# Nanobody mutations against a SnoaL-like domain

The target was a SnoaL-like domain-containing protein from Sphingomonadaceae. The binding site lay mainly on its β-strands, a largely hydrophobic surface with charged residues among the nonpolar ones. The binder was a 113-residue nanobody. All structures and binding effects described here were computed rather than measured.

Target sequence: MKSLSEIVSSFMGTFNVGDYEAMLEFISDTAVYIDPNGIEHKGRAAVGEALAPGFAVSDSKSHYEVTATMIDEDQSMGLVTWTLLITAPDETQSSIDGLDILHVRDGKIILKDAFCKANEIAVRQVA

Starting nanobody: DVQLVESGGGLVQPGGSLRLSCAASESIISKNIMAWYRQGPGEQRELVAVIFPSGLTFYADSVKGRFTISRDNAKNMVYLLMSNLRPEDTAVYYCNRWGRGPWGQGTQVTVSS

Predicted structure:
């Protein structure tokens, strides 16, 4: 049985390898992905569709640099902080700092709660 | 132009305790992901503890069970309670909004007999 730390690191690694099917193997049937805009994607199919752009062939290149991983065994959660490095076709580089709170059950991701830093603060409507 | 000021560091024996304080110049603690970082001699600054607006907390493996991050939103303060201190905890400790600049001067913690 893989440790929570191993599950978290292996899952995050799929985004750099670009292995979409491996990423989906980590996703529970009933998982929820909350994207950085606060939108919920419920179920493996919806989660997969929402994450698929990150695995598509692109003229731009991206790389996630994990900057910290913090595990809470008692609550079965992991915090992963990262920097996403983007290299445009003209070699211009940009970066986005972000993090994910990952909830795990039975070796699978049941919640991916994503946050990104932005140049401007977005106010979302809550009702 | 938020300023964060760290205090409460000092010299302590192994096994001892300290409470670090982080005072913010504005009422921002409840709205931000707040974190403690530390930097030992010749080392990179590392994330030690995080507290989310929801109150959810996370810790680095090296300090789990020994350190507790907390906050007092009314006083605009973040705290780091450090227990069972080890020589390896010797570092300058910084409080920040999840790695956003600018960094304060930090507060020195030295653990030695």
């Amino acid at each position: 049985m893989k440790s929570l730390s191993e599950i978290v690191s292996s899952f995050m690694g799929t985004f750099n390898v670009g292995d979409y099917e491996a990423m989906l193997e980590f996703i529970s049937d009933t998982a929820v992905y909350i994207d950085p805009n606060g939108i919920e994607h419920k179920g493996r199919a919806a989660v997969g569709e929402a994450l698929a752009p990150g695995f598509a062939v692109s003229d731009s290149k991206s790389h996630y640099e994990v900057t910290a991983t913090m595990i809470d065994e008692d609550q079965s959660m992991g915090l992963v902080t990262w920097t996403l490095l983007i290299t445009a076709p003209d070699e211009t580089q940009s970066s986005i700092d972000g993090l994910d709170i990952l909830h795990v059950r039975d070796g699978k991701i049941i919640l991916k709660d994503a946050f990104c830093k932005a140049n401007e603060i977005a106010v979302r409507q809550v009702a | 132009d938020v300023q964060l000021v760290e205090s409460g560091g000092g010299l302590v024996q192994p096994g001892g305790s300290l409470r670090l304080s982080c005072a913010a110049s504005e009422s921002i603690i409840s709205k931000n992901i707040m974190a403690w970082y530390r930097q030992g001699p010749g080392e990179q600054r590392e994330l030690v503890a995080v507290i989310f607006p929801s109150g959810l907390t996370f810790y680095a493996d090296s300090v789990k069970g020994r350190f507790t991050i907390s906050r007092d939103n009314a006083k605009n303060m973040v705290y780091l309670l450090m227990s069972n201190l080890r020589p390896e905890d010797t570092a300058v400790y910084y409080c920040n909004r999840w790695g956003r600049g600018p960094w304060g001067q930090g507060t020195q913690v030295t653990v030695s007999s």

Residues are numbered sequentially along each chain, not by an antibody scheme, and all mutations were in the binder. Initially, its framework L47 and CDR2 residues V50, F52, L56 and F58 covered a patch that included target A68, M70, M77, L79 and I101. Framework K64 hydrogen-bonded to the backbone of target I71, while CDR3 W98 and R100 lay against target K117.

## 1. I33→L, F58→Y, Y59→I

Combining I33→L in CDR1 with F58→Y and Y59→I in CDR2 was predicted to be damaging. Binder F58 had rested on target M70, M77, G78, L79 and I101, whereas binder I33 and Y59 only grazed the target. A hydroxyl might suit that nonpolar patch poorly, but the variant could not be placed reliably and no mutation was isolated. The starting design remained the running best.

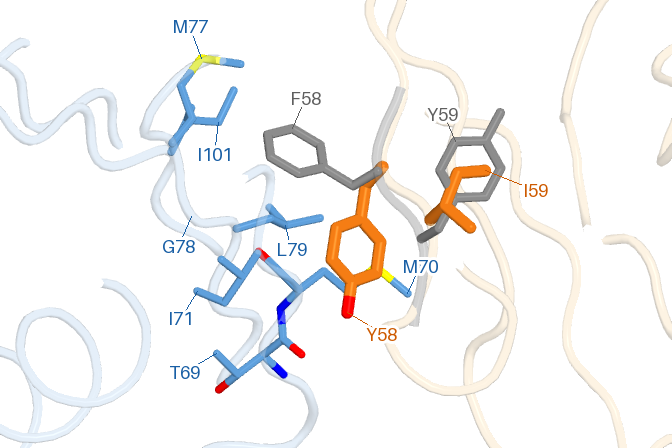
F58→Y and Y59→I are overlaid on the earlier pose near target M70, I71, M77 and L79, with old side chains gray, new ones orange and target residues blue. Here and below, any dashes link polar atoms that lie close in one sampled model; the text counts only contacts that most of the models share.

## 2. F52→L

F52→L in CDR2 scored above the running best and was carried forward. The phenylalanine had contacted target L79, L99 and I101, while leucine kept only I101. Fewer contacts do not explain a gain, although the smaller hydrophobic side chain may have fitted more easily.

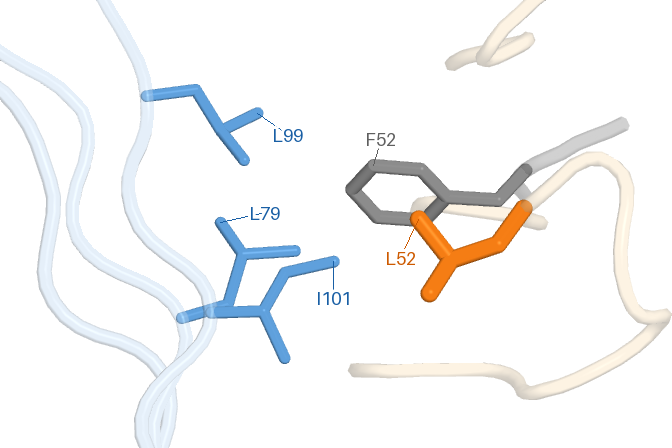
F52→L is shown with target L79, L99 and I101.

## 3. F58→P, R100→A, G101→N

With F58→P in CDR2 and R100→A and G101→N in CDR3, predicted affinity was much lower, and the set was dropped. The mutations removed the ring covering target M70, M77, G78 and L79, and an arginine that in the running best formed a salt bridge with target D97. Binder G101 had only brushed target K117. Proline can also distort a strand, but no dependable pose emerged to separate these possibilities.

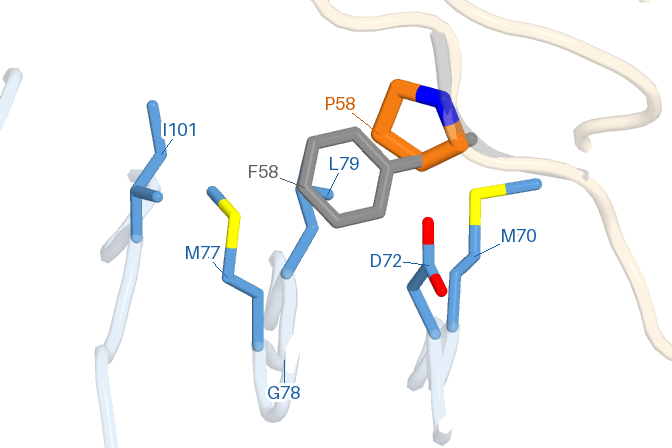
F58→P is overlaid on the earlier pose beside target M70, M77, G78 and L79.

## 4. I33→T, R97→K, G99→A

The design carrying I33→T in CDR1 and R97→K and G99→A in CDR3 scored far below the running best and was discarded. Binder I33 had by now settled against target L99 and F115, while binder R97 and G99 lay at the fringe of target K117. Threonine offers less nonpolar surface and alanine restricts the backbone more than glycine, so either could have contributed. The variant's position on the target was unresolved.

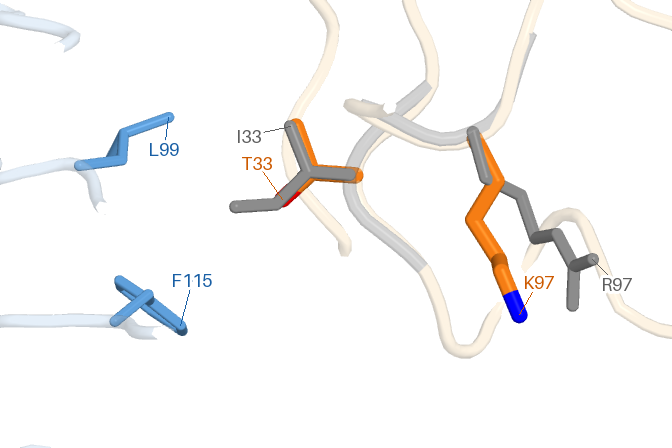
I33→T and R97→K are overlaid on the earlier pose with target L99 and F115.

## 5. L56→H

L56→H in CDR2 was predicted to be strongly advantageous and joined the running best. Leucine had touched only target M77, whereas histidine also reached target Q75. A ring with polar nitrogens plausibly suited this boundary between nonpolar and polar surface. CDR3 contacts shifted too: binder W98 left target T81 and gained F115 and C116, and binder G99 made a backbone hydrogen bond to target K117.

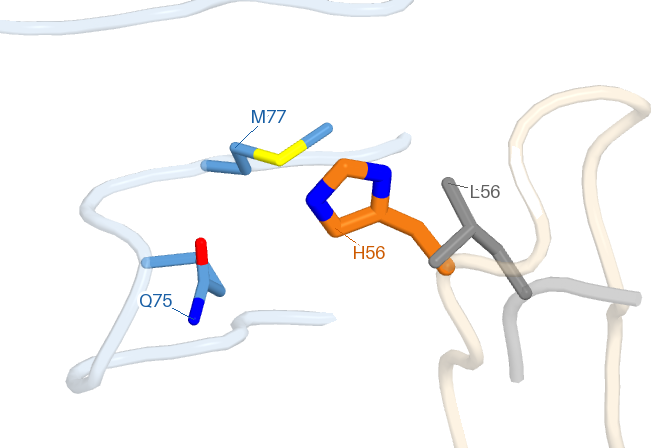
L56→H is shown with target Q75 and M77.

## 6. I33→E, L52→I, Y59→L

Predicted affinity was far lower with I33→E in CDR1 and L52→I and Y59→L in CDR2, and none was kept. Binder L52 had contacted target I101, and Y59 had skimmed target M70. Glutamate brought a charge to the position facing hydrophobic target L99 and F115, a plausible liability. However, the binding mode was uncertain and the three effects could not be separated.

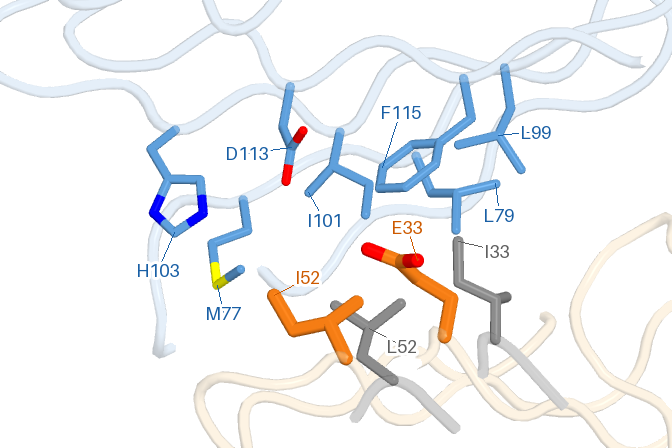
I33→E and L52→I are shown with target residues including L79, L99, I101 and F115.

## 7. L52→V, R100→D, G101→E

Together, L52→V in CDR2 and R100→D and G101→E in CDR3 scored above the running best, and all three were retained. Valine preserved the contact with target I101. Neither CDR3 position had held a persistent contact just beforehand; afterwards, binder D100 lightly touched target K117 and E101 still had no stable partner. Binder W98 lost its contact with that lysine. Added negative charge near target K117 may have helped, but no single mutation could be credited.

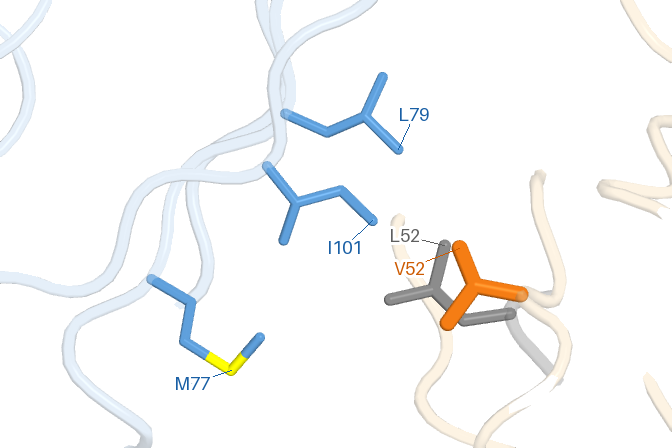
L52→V is shown with target M77, L79 and I101.

## 8. I33→L, H56→S, W98→Y

I33→L in CDR1, H56→S in CDR2 and W98→Y in CDR3 were jointly predicted to be severely damaging and were not adopted. In the running best, binder I33 met target L99 and F115, and H56 hydrogen-bonded to target D72 besides contacting Q75 and M77. Binder W98 spanned target D97, G98, L99, F115 and C116. Shrinking two rings probably sacrificed contact surface, though the variant yielded no trustworthy pose.

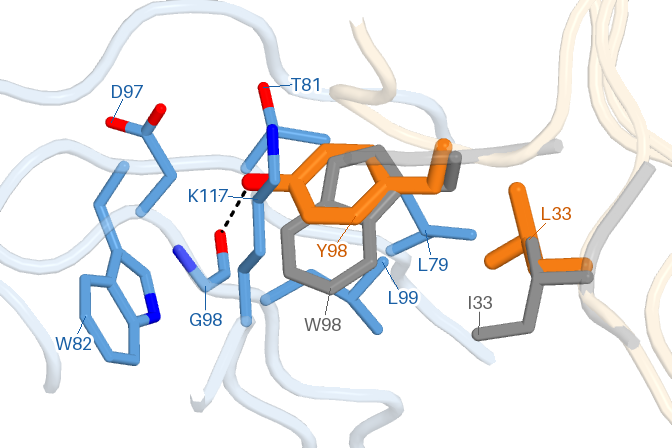
W98→Y and I33→L are shown with target residues including T81, D97, G98, L99 and K117.

## 9. Y59→E

Y59→E in CDR2 scored far below the running best, which was left unchanged. Both side chains made only marginal contact with target M70, so the contacts did not explain the loss. The tyrosine may have supported the nanobody's own structure next to F58.

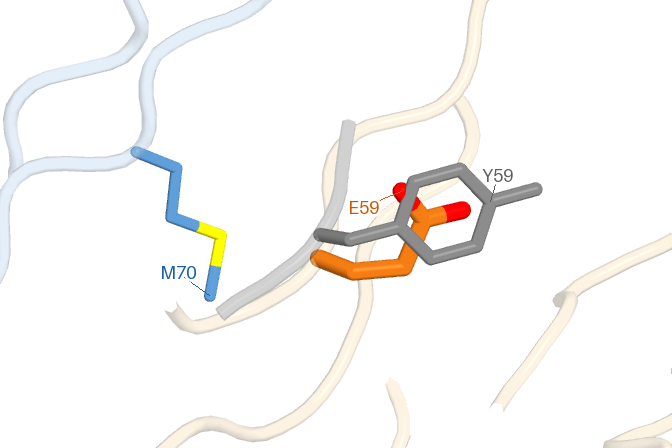
Y59→E is shown with target M70.

## 10. W98→T

For W98→T in CDR3, predicted affinity was much lower, so tryptophan stayed. Its broad ring had covered target D97, G98, L99, F115 and C116, whereas threonine reached only L99. Because glycine has no side chain, the surface around target G98 probably suited a large, flat group able to lie close to the strand.

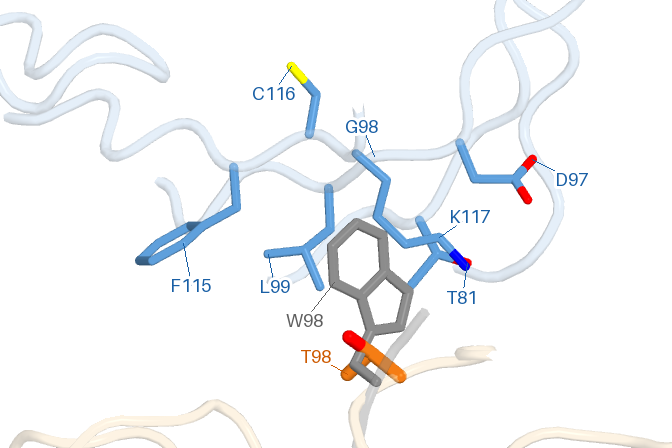
W98→T is shown with target D97, G98, L99, F115 and C116.

## 11. H56→R, T57→N, Y59→S

The CDR2 mutations H56→R, T57→N and Y59→S were predicted to be highly damaging and were set aside. Arginine kept the contact with target M77 but lost both Q75 and the hydrogen bond to D72, despite a charge complementary to aspartate. Binder positions 57 and 59 still only grazed target D72 and M70, respectively, and binder W98 lost target C116. Histidine's shape may have mattered more than charge, although the accompanying mutations confounded the comparison.

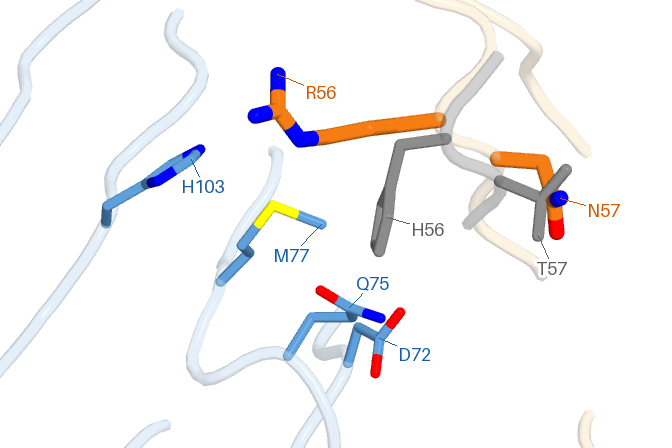
H56→R and T57→N are shown with target D72, Q75, M77 and H103.

## 12. F58→H

F58→H in CDR2 scored far below the running best and was rejected. Phenylalanine had covered target M70, M77, G78 and L79, while the histidine variant could not be positioned with confidence. A smaller, polar ring was probably a poor match for these methionine and leucine side chains.

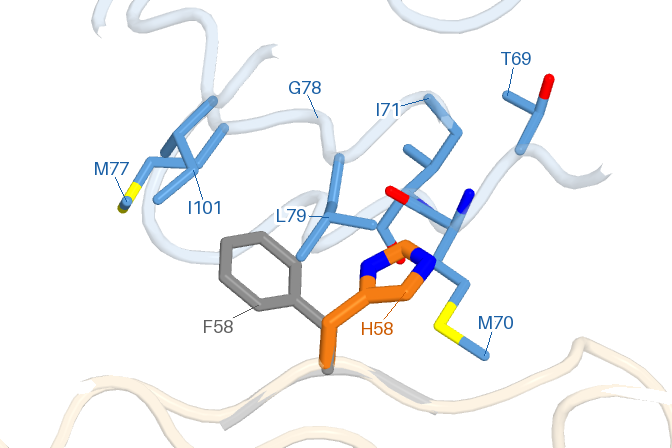
F58→H is overlaid on the earlier pose beside target M70, M77, G78 and L79.

## 13. V52→S

Predicted affinity was lower with V52→S in CDR2, and valine was kept. Its contact with target I101 dwindled to a light touch with serine. Alongside the earlier gain from replacing phenylalanine with leucine, this suggested a preference for a moderately sized nonpolar side chain.

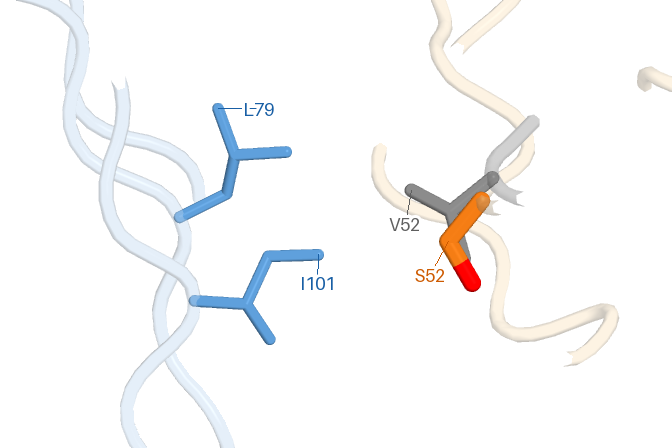
V52→S is shown with target L79 and I101.

## 14. F58→L

F58→L in CDR2 was predicted to be very damaging and was not carried forward. Leucine retained target M70, M77 and L79 but lost G78. Hydrophobicity alone therefore seemed insufficient: the flat phenyl ring probably filled the space over the glycine in a way that a branched chain could not.

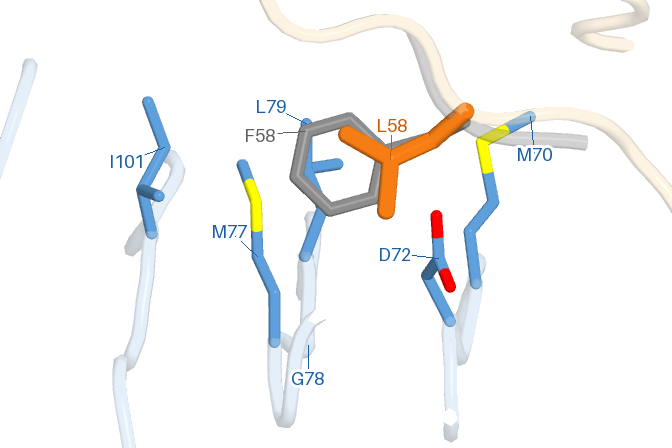
F58→L is shown with target M70, M77, G78 and L79.

## 15. D100→I

D100→I in CDR3 scored below the running best, so aspartate remained. Isoleucine made fuller contact with target K117 than aspartate had, and binder W98 regained that lysine too. The additional contact evidently did not compensate, perhaps because a negative charge near the lysine was more useful.

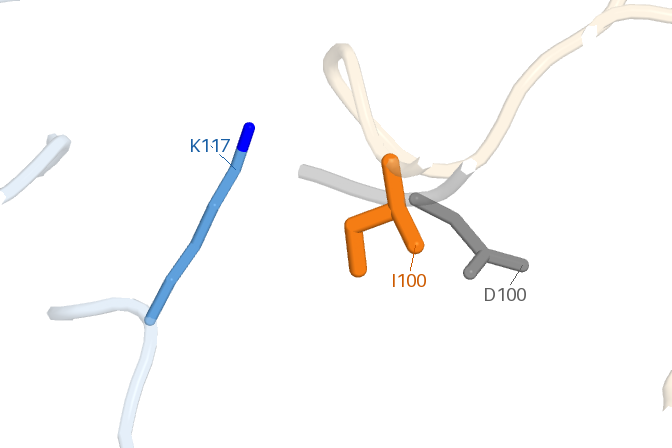
D100→I is shown with target K117.

## 16. Y59→W

Y59→W in CDR2 was predicted to be damaging, and tyrosine was retained. Tryptophan kept the faint contact with target M70 and added an equally faint one with D72. Binder W98 regained target K117, but binder K64 lost its hydrogen bond to the backbone of target I71. The larger ring may have disturbed the neighbouring framework.

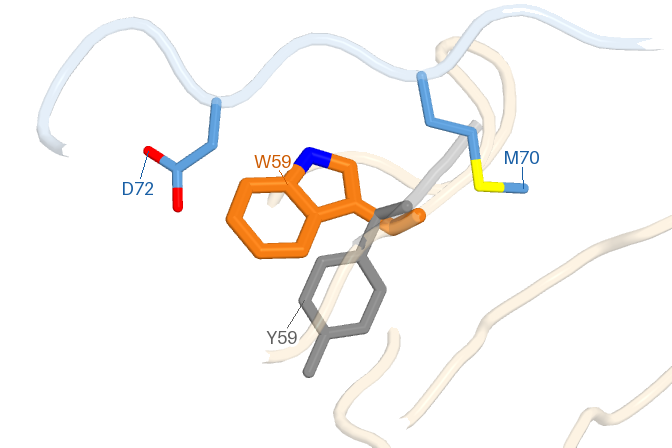
Y59→W is shown with target M70 and D72.

## The final design and the target's preferences

Design 7 was the overall best, carrying F52→V, L56→H, R100→D and G101→E relative to the start. Its predicted affinity was much higher than that of the starting nanobody, and its interface was modelled with confidence.

Final nanobody: DVQLVESGGGLVQPGGSLRLSCAASESIISKNIMAWYRQGPGEQRELVAVIVPSGHTFYADSVKGRFTISRDNAKNMVYLLMSNLRPEDTAVYYCNRWGDEPWGQGTQVTVSS

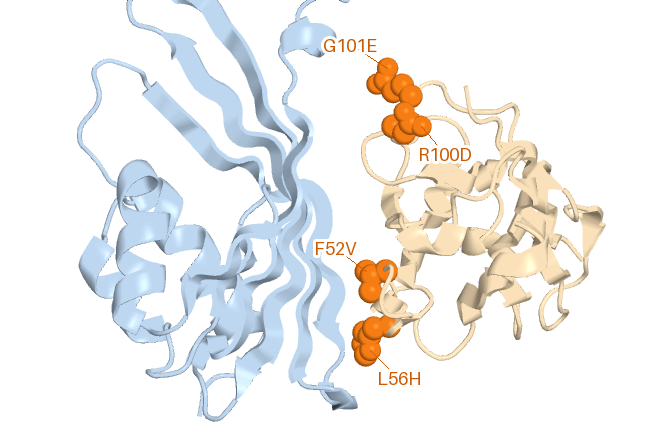
The whole final complex is shown with the target pale blue, the binder pale orange and side chains that differ from the start as orange spheres.

The predictions favored two aromatic anchors on the binder: F58 over target M70, M77, G78 and L79, and W98 across target D97 to L99, F115 and C116. They also favored histidine at binder position 56, beside target D72, Q75 and M77, and a compact hydrophobic residue at position 52, against target I101. Aspartate was preferred to isoleucine at binder position 100, near target K117.

Binder I33, L47 and V50 supplied further nonpolar contact, and K64 and G99 contributed hydrogen bonds involving backbone atoms, although none was tested alone. The predictions argued against smaller or more polar replacements for either anchor, against phenylalanine or serine at position 52, and against replacing binder Y59, despite how little it touched the target.